The target is epidermal growth factor receptor kinase substrate 8-like protein 3.

Target sequence: APFPGLARALYEFRGRNPQELSVRMGDTLQVLDQRKKWWLVQDSQGEKGYVPSNILEPLGQGPPNLHPNSSPAEVTAWLKDKGFSRVTVRCLGVLTGHQLLQMSPEELRAVCPEEWRRVLFKLSSVRTSLGVRD

Starting nanobody, numbered sequentially along the chain: QVQLQESGGGLVQPGGSLRLSCAASGSISNAPLMGWYRQAPGKQREQVATIFSDGDTDYADSVKGRFTISRDNAKNTVYLQMNSLKPEDTAVYYCNALTLSPSRLLVISWGQGTQVTVSS

Backbone model:
Amino acid sequence: APFPGLARALYEFRGRNPQELSVRMGDTLQVLDQRKKWWLVQDSQGEKGYVPSNILEPLGQGPPNLHPNSSPAEVTAWLKDKGFSRVTVRCLGVLTGHQLLQMSPEELRAVCPEEWRRVLFKLSSVRTSLGVRD
Amino acid sequence: QVQLQESGGGLVQPGGSLRLSCAASGSISNAPLMGWYRQAPGKQREQVATIFSDGDTDYADSVKGRFTISRDNAKNTVYLQMNSLKPEDTAVYYCNALTLSPSRLLVISWGQGTQVTVSS
């Protein structure tokens, strides 16, 4: 079985018994076991429990993906994976995915003058994969 | 938006030293990063040195070991100590600061620049 993998809670879930784990919207969870409707997960405190699969977004083991719900930590990971300089990573990695995806070319050029074209190119690929939205 | 004013540029011989200062109009203690960039005629603006809010620093390879960035949050000032200057260090040096604004997520401020000329 695949192990490990990460998932993000899309909604709050309050556990109803000792086998279920309470999670808040946006929590990153380690997936330990996948069943059709319930996944066994582990939170950052090490607590384990089942959470309904329909509130989880798999993050997977592959290269980091960027999407509007990405946390600053996930944005940072995406920037590192794409090979941007330390300054660019630290500068843009304070942003959420939503915030980063909304930056104009002018803002990118001002913030990261050496790499802004490469950042814009990679962001354009992400915007295309998310649909034709600005 | 913080306003930035550079000073300390000038003419210096190869091997000499200069200390640049960048005074900010407001508090920089919470700025995620501040830095120095430079631009020579006909070239793109390039990173020279960056200092982060946690005190960590980052330098362009061409200046490592010769330049040191520091900041004094009480004076709202960032410094660039430039030693062992070379003719290729000749450029206009710009200070910048990244801040977060309630009305915008990132706000970047740039100074107007100070000329450094290393005579050859």
């Amino acid at each position: 079985a695949p192990f490990p993998g990460l998932a993000r809670a899309l909604y709050e879930f309050r556990g109803r018994n000792p086998q279920e784990l309470s999670v808040r919207m946006g929590d990153t969870l380690q997936v330990l076991d996948q069943r059709k409707k319930w996944w066994l997960v582990q939170d950052s405190q090490g607590e384990k429990g089942y959470v309904p699969s329909n509130i989880l977004e798999p993050l997977g083991q592959g290269p980091p993906n960027l999407h509007p719900n990405s946390s600053p930590a996930e944005v940072t990971a995406w920037l590192k994976d794409k090979g941007f300089s330390r300054v660019t990573v630290r500068c843009l990695g304070v942003l959420t995915g939503h915030q980063l995806l909304q930056m104009s070319p002018e803002e990118l050029r001002a913030v990261c003058p050496e790499e802004w074209r490469r950042v814009l190119f990679k962001l354009s690929s992400v915007r295309t994969s998310l649909g034709v939205r600005d | 938006q913080v306003q930035l004013q550079e000073s300390g540029g000038g003419l210096v011989q190869p091997g000499g030293s200069l200390r640049l200062s960048c005074a900010a109009s407001g508090s920089i203690s919470n700025a995620p990063l501040m830095g120095w960039y430079r631009q020579a005629p006909g070239k793109q603006r390039e990173q020279v040195a960056t200092i982060f809010s946690d005190g960590d620093t980052d330098y362009a390879d061409s200046v490592k070991g010769r330049f040191t960035i520091s900041r004094d949050n009480a004076k709202n000032t960032v410094y660039l100590q430039m030693n062992s200057l070379k003719p290729e260090d000749t450029a206009v040096y710009y200070c910048n600061a990244l801040t977060l604004s309630p009305s915008r997520l990132l706000v970047i401020s740039w100074g107007q620049g100070t000329q450094v000329t290393v005579s050859s």

All structures and changes in binding described here were predicted by computation, and none was confirmed by measurement.

## Mutant 1: F52V+I108D

The F52V+I108D mutant was predicted to bind far more weakly than its parent, the starting nanobody. Phe52 in the binder's CDR2 had rested against target Arg90, and Ile108 in CDR3 against target Ala110 and Val111. The mutant could not be placed reliably on the target, so its contacts were unknown. Shrinking an aromatic side chain and putting a charge beside a nonpolar surface were both plausible costs.

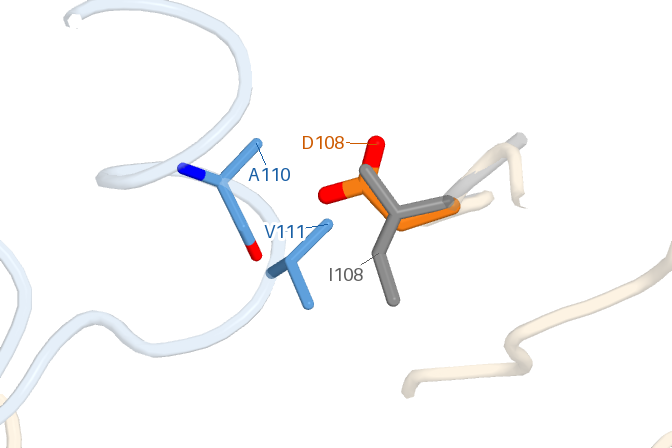
I108D near target Ala110 and Val111, laid onto the parent's pose, with the old side chain gray, the new one orange and target residues blue. Only one of the repeated predictions is pictured each time, with dashes for its possible hydrogen bonds; the discussion ignores those that don't recur across predictions.

## Mutant 2: P32I+L33G+I108A

With P32I+L33G+I108A, modelled binding appeared greatly enhanced. In CDR1, Ile32 reached target Val94 where proline had made no lasting contact, while Gly33 gave up leucine's contact with target Cys91. Ala108 still met target Ala110 and Val111, and the binder's Leu98 now reached Val111 too. Smaller side chains may have let the nanobody settle more snugly, though no single substitution could take the credit. This mutant became the parent.

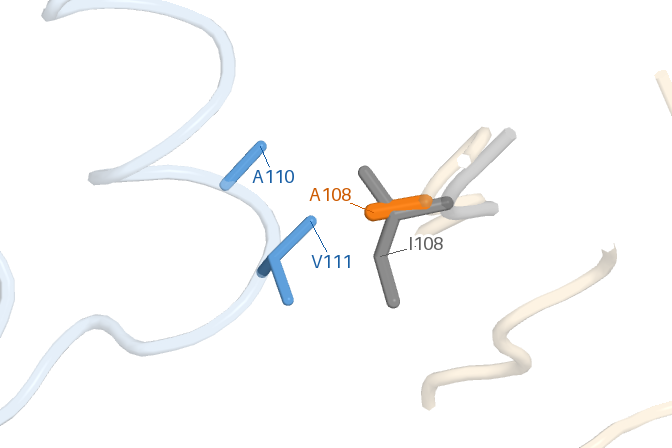
I108A beside target Ala110 and Val111.

## Mutant 3: L98V+R104G

The CDR3 pair L98V+R104G seemed favorable to predicted binding. Val98 kept leucine's contacts with target Cys91 and Val111. Arg104, paired with target Glu107 in the starting design, had no stable partner in the parent, and its glycine replacement only brushed target Leu95 and Gln99. Meanwhile, binder Ile32 gained target Cys91 and binder Leu106 gained target Leu92, suggesting a closer fit around the trimmed loop. Both substitutions were carried forward.

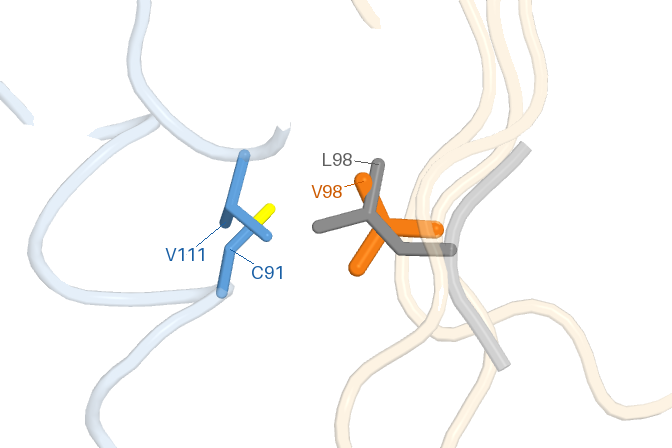
L98V with target Cys91 and Val111.

## Mutant 4: D54Q+D56L

The computed effect of D54Q+D56L was a looser hold on the target. These CDR2 aspartates had formed salt bridges, Asp54 with target Arg90 and Asp56 with both Arg86 and Arg90. Gln54 found no regular partner, and Leu56 merely leaned on Arg90. Nonpolar contact with an arginine was apparently a poor exchange for negative charges that complemented it.

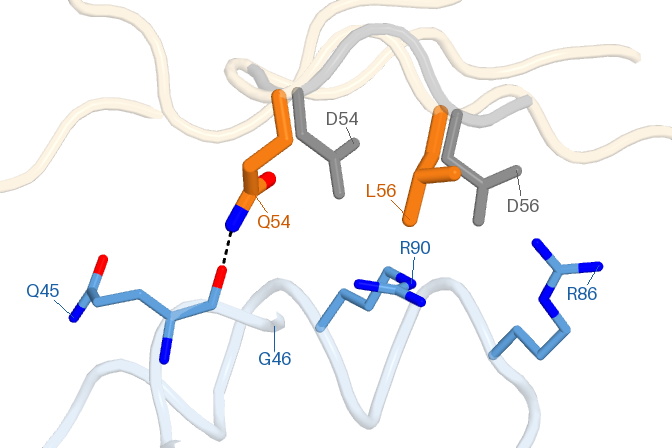
D54Q and D56L with target Arg86, Arg90, Gln45 and Gly46.

## Mutant 5: I32Q+L106E

Under I32Q+L106E, predicted affinity fell sharply. Leu106 in CDR3 had nestled among target Leu92, Leu95, Met103 and Val111. Glutamate kept only Leu95 from that set, lying against Cys91 and Val94 instead. In CDR1, Gln32 retained target Val94 but lost Cys91. Burying a carboxylate without a partner is costly, which may explain why Glu106 shifted away from the hydrophobic pocket.

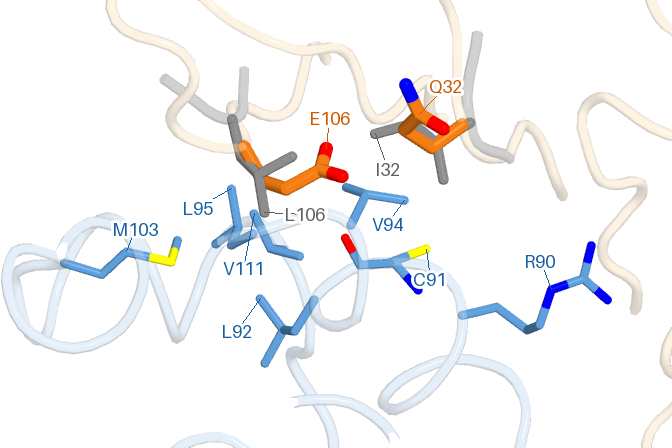
I32Q and L106E with target Cys91, Leu92, Val94, Leu95, Met103 and Val111.

## Mutant 6: D58N+L106F

Set against the parent, D58N+L106F had far inferior predicted binding. No dependable model of the complex emerged. Asparagine removed the charge with which Asp58 in CDR2 had paired with target Arg86. Phenylalanine kept position 106 hydrophobic, but its rigid ring may not have fitted the space that leucine had filled. The two effects could not be separated.

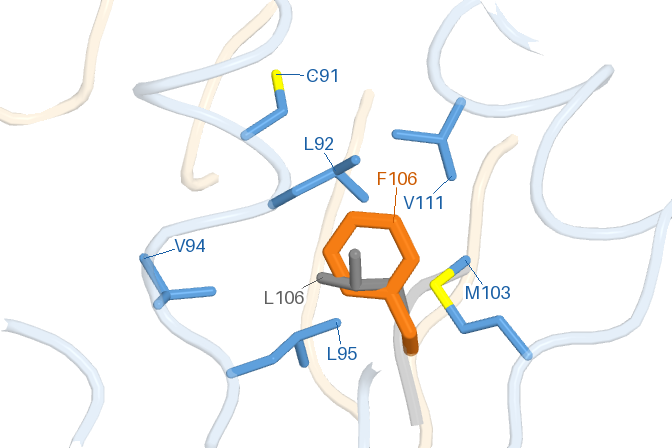
L106F among target Leu92, Leu95, Met103 and Val111.

## Mutant 7: I32L+V98T+G104D

The I32L+V98T+G104D mutant underperformed the parent in predicted binding. Leu32 held on to target Val94 but lost Cys91. Thr98 touched target Cys91 and Val111 as valine had, now bringing a hydroxyl to that nonpolar surface. Asp104, like glycine, only skimmed target Leu95 and Gln99. The contacts changed little, so the cost may have come from adding polar groups with nothing to bond to.

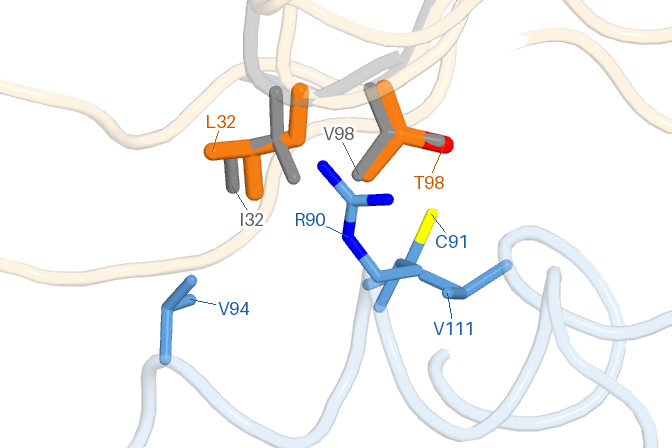
I32L and V98T near target Arg90, Cys91, Val94 and Val111.

## Mutant 8: L100M+L106V

In the presence of L100M+L106V, computed binding appeared diminished. Met100 in CDR3 made fuller contact with target Val94 and Leu95, which leucine had only grazed. However, the shorter Val106 lost target Leu92 and Met103, keeping Leu95 and Val111, and binder Val98 slipped off Val111. Extra contact at the edge of the pocket apparently did not make up for underfilling it.

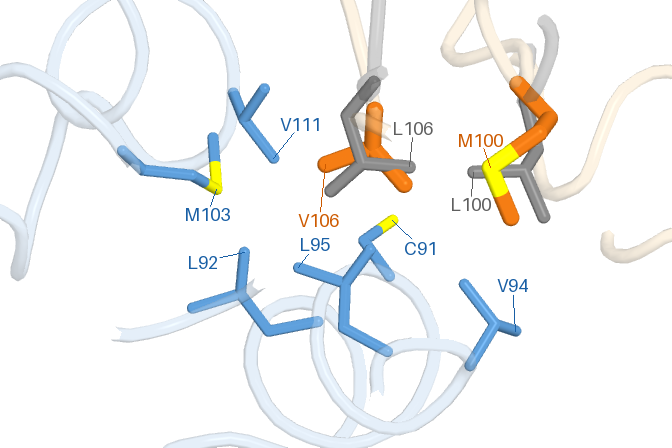
L100M and L106V with target Leu92, Val94, Leu95, Met103 and Val111.

## Mutant 9: I32P+V98L

Restoring two starting residues with I32P+V98L seemed inconsequential for predicted binding. Pro32 touched target Val94 but not Cys91, Leu98 covered the same Cys91 and Val111 as valine, and binder Leu106 lost target Met103. Unless the two substitutions offset each other, this suggested that the earlier gains owed more to the changes at binder positions 33, 104 or 108. The parent was kept.

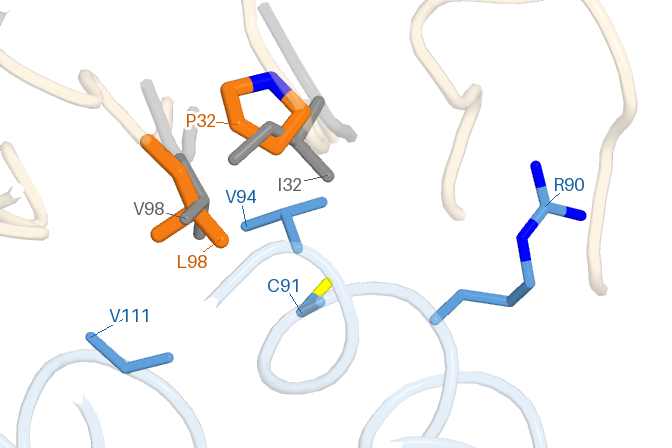
I32P and V98L near target Arg90, Cys91, Val94 and Val111.

## Mutant 10: T50V+L105I+A108V

T50V+L105I+A108V left the nanobody with a much looser modelled grip. Val50 in CDR2 met target Val87 just as threonine had, and Ile105 in CDR3 lost a faint contact with target Glu107. Val108 still lay on target Ala110 and Val111, but binder Val98 lost Val111, while binder Leu100 gained target Val94. These modest shifts did not readily explain so large a drop. One possibility was that extra bulk at 108 propped the loop away from the target.

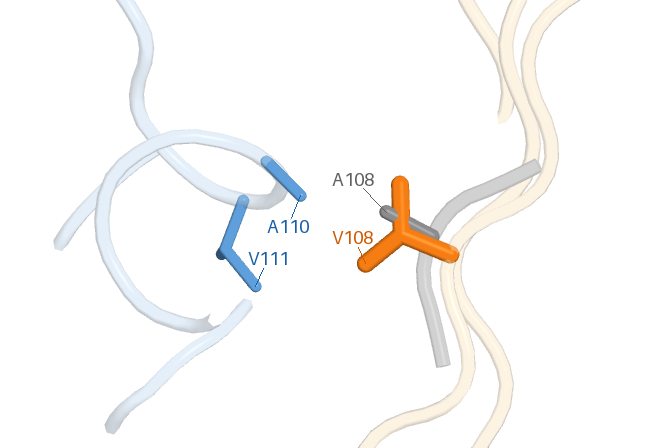
A108V against target Ala110 and Val111.

## Mutant 11: I32V+A108G

Under I32V+A108G, expected affinity moved upward. Val32 preserved both of isoleucine's contacts, target Cys91 and Val94, while Gly108 only just reached target Ala110 and Val111. Framework Glu46 also no longer sat close to target Glu114, which may have eased a repulsion between like charges. The pattern suggested that clearance at 108 mattered more than contact, although the valine could have contributed. This mutant became the parent.

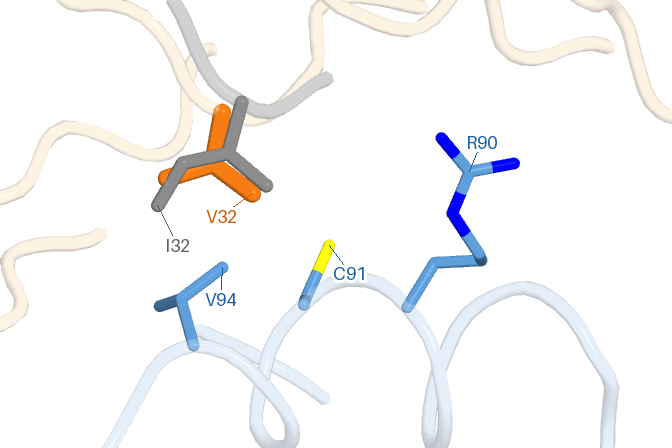
I32V with target Arg90, Cys91 and Val94.

## Mutant 12: V98L+S101G+G104R

Compared with the new parent, V98L+S101G+G104R showed inferior computed binding. Leu98 kept target Cys91 and Val111, and neither serine nor glycine at CDR3 position 101 engaged the target consistently. Arg104 added hydrogen bonds to target Gln99 and the backbone of Val94, yet binder Leu106 lost target Met103. Mutant 9 had tolerated both Leu98 and that loss, so the cost may have come from ordering a long arginine or from a more flexible loop at 101.

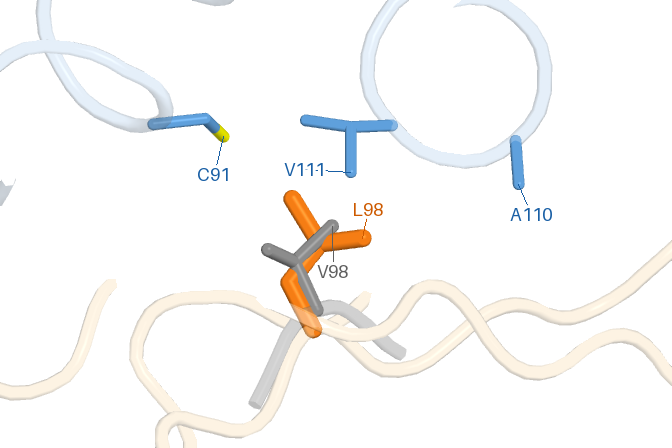
V98L beside target Cys91, Ala110 and Val111.

## Mutant 13: V32Y+D58W

The V32Y+D58W mutant's predicted binding fell far short of the parent's. Val32 had sat against target Cys91 and Val94, and Asp58 had formed a salt bridge with target Arg86. With large aromatic rings at both positions, the binding arrangement was too uncertain to interpret. Crowding at either site, perhaps compounded by the lost charge, was a reasonable explanation.

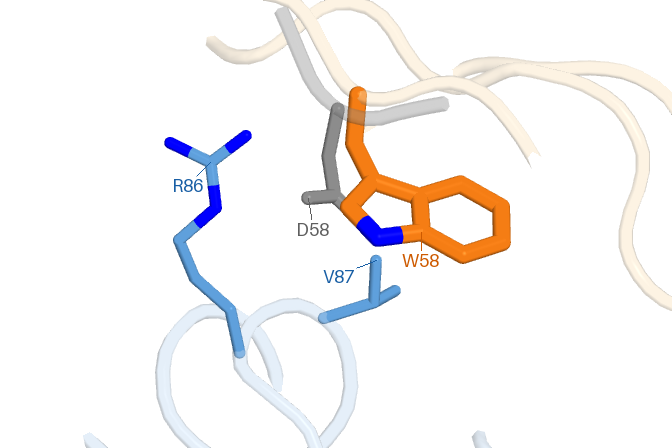
D58W near target Arg86 and Val87.

## Mutant 14: V98F+L100M+L106W

With V98F+L100M+L106W in CDR3, predicted binding appeared greatly diminished. Phe98 retained target Cys91 and Val111, but Met100 lost leucine's light touch on target Leu95. Trp106 lay on target Val94 and Leu95, abandoning Leu92, Met103 and Val111, and binder Thr50 lost target Val87. The tryptophan was probably too large for the pocket, and the phenylalanine may have added to the crowding.

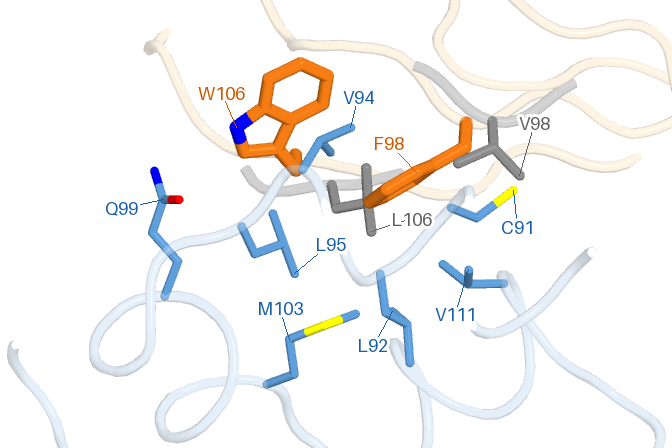
V98F and L106W with target Cys91, Leu92, Val94, Leu95, Met103 and Val111.

## Mutant 15: D54W+D56Q+L106V

D54W+D56Q+L106V seemed strongly unfavorable to modelled binding, and the mutant had no trustworthy position on the target. It lacked the two aspartates that had paired with target Arg86 and Arg90, and it shortened the leucine that had filled the hydrophobic pocket. Similar changes had accompanied the declines in mutants 4 and 8, so weakening both regions at once probably left too little to anchor the nanobody.

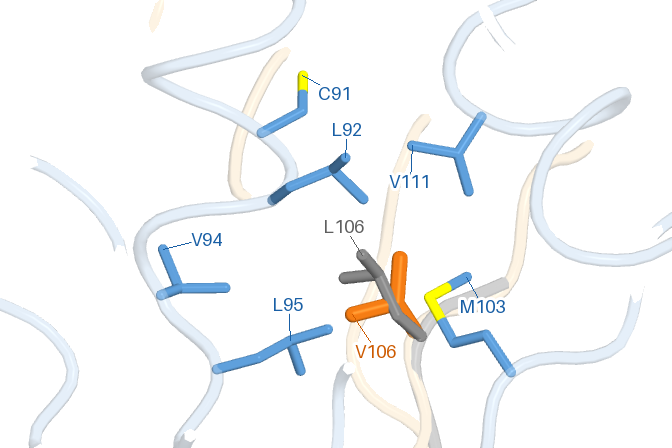
L106V laid onto the parent's pose among target Leu92, Leu95, Met103 and Val111.

## Mutant 16: D56N+G108S

The predicted result of D56N+G108S was a far looser hold. Asparagine is close to aspartate in shape but uncharged, and Asn56 traded salt bridges to target Arg86 and Arg90 for a glancing contact with Arg90. Ser108 pressed against target Ala110 and Val111 and hydrogen-bonded to the Ala110 backbone. The lost charge was a likely cause, though serine may also have taken up useful clearance.

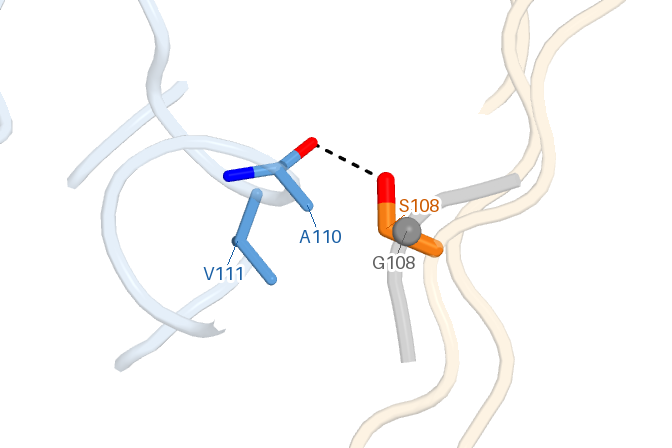
G108S beside target Ala110 and Val111.

## Mutant 17: T50N+V107A

Under T50N+V107A, computed affinity stayed about level. Asn50 kept threonine's contact with target Val87, and Ala107 in CDR3 brushed target Val111 as valine had. Binder Asp58 lost its salt bridge to target Arg86 without an evident penalty, perhaps because Asp56 still paired with that arginine. The parent was retained.

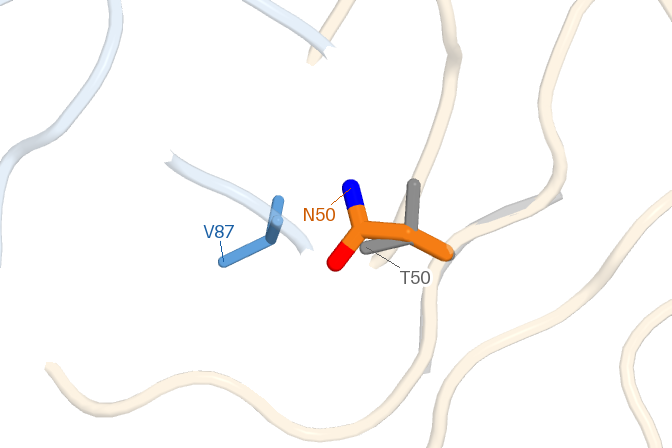
T50N next to target Val87.

## Mutant 18: T57K+D58E

Against the parent, the CDR2 mutant T57K+D58E was essentially indistinguishable in predicted binding. Lys57 lost the backbone hydrogen bond that Thr57 had made to target Arg86. Glu58 preserved the salt bridge to Arg86 and also reached target Val87, which binder Thr50 no longer touched. Position 58 apparently had room for a longer acidic side chain, but neither substitution was adopted.

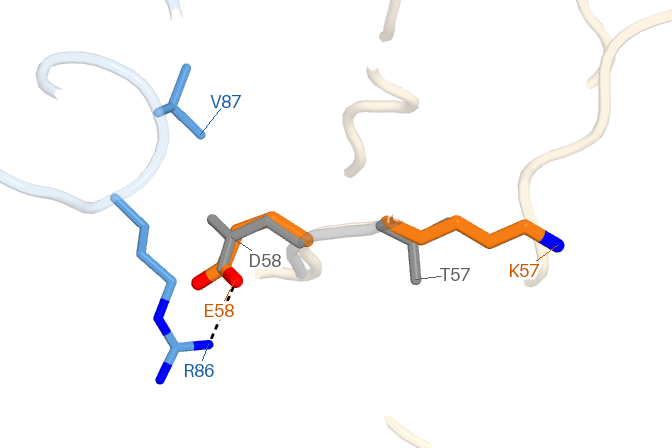
T57K and D58E near target Arg86 and Val87.

## What this target wants from a binder

The best design was mutant 11, which carried P32V+L33G+L98V+R104G+I108G relative to the starting nanobody. It was predicted to bind far better than the start, with a confidently modelled interface.

Final sequence: QVQLQESGGGLVQPGGSLRLSCAASGSISNAVGMGWYRQAPGKQREQVATIFSDGDTDYADSVKGRFTISRDNAKNTVYLQMNSLKPEDTAVYYCNAVTLSPSGLLVGSWGQGTQVTVSS

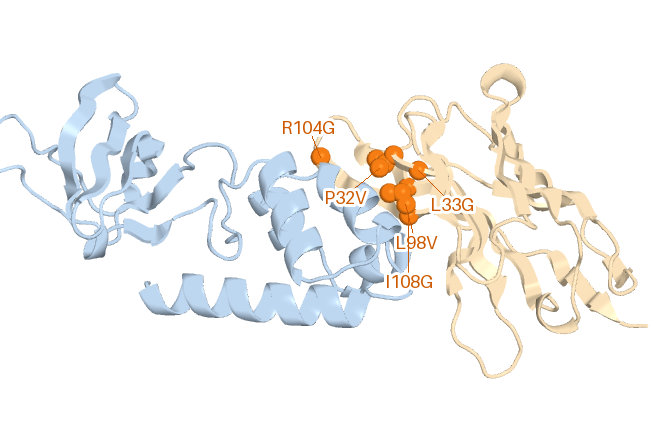
The final complex, with the target pale blue, the binder pale orange and side chains that differ from the start shown as orange spheres.

Every mutant combined substitutions, so the preferences at individual positions were inferences. The predictions favored a medium-sized aliphatic side chain at binder position 106, where leucine filled the pocket formed by target Leu92, Leu95, Met103 and Val111. Every mutant with a shorter, aromatic or charged residue there fared worse. Around it, compact nonpolar residues at binder positions 32 and 98 covered target Cys91, Val94 and Val111, with some latitude in their identity.

Opposite target Arg86 and Arg90, the predictions favored an acidic CDR2: Asp54, Asp56, and aspartate or glutamate at 58, with Phe52 lying against Val87 and Arg90. The binder's framework completed the interface without being varied. Tyr37 and Trp110 rested on target Pro113, Trp110 hydrogen-bonded to the backbone of target Ala110, and Gln47 contacted target Val87 and Glu114.

Elsewhere the predictions favored leaving room, with glycine at binder positions 33 and 104 and glycine or alanine at 108. They argued against neutralizing Asp54 and Asp56, putting charges on the nonpolar patch, and adding bulk simply to make more contacts.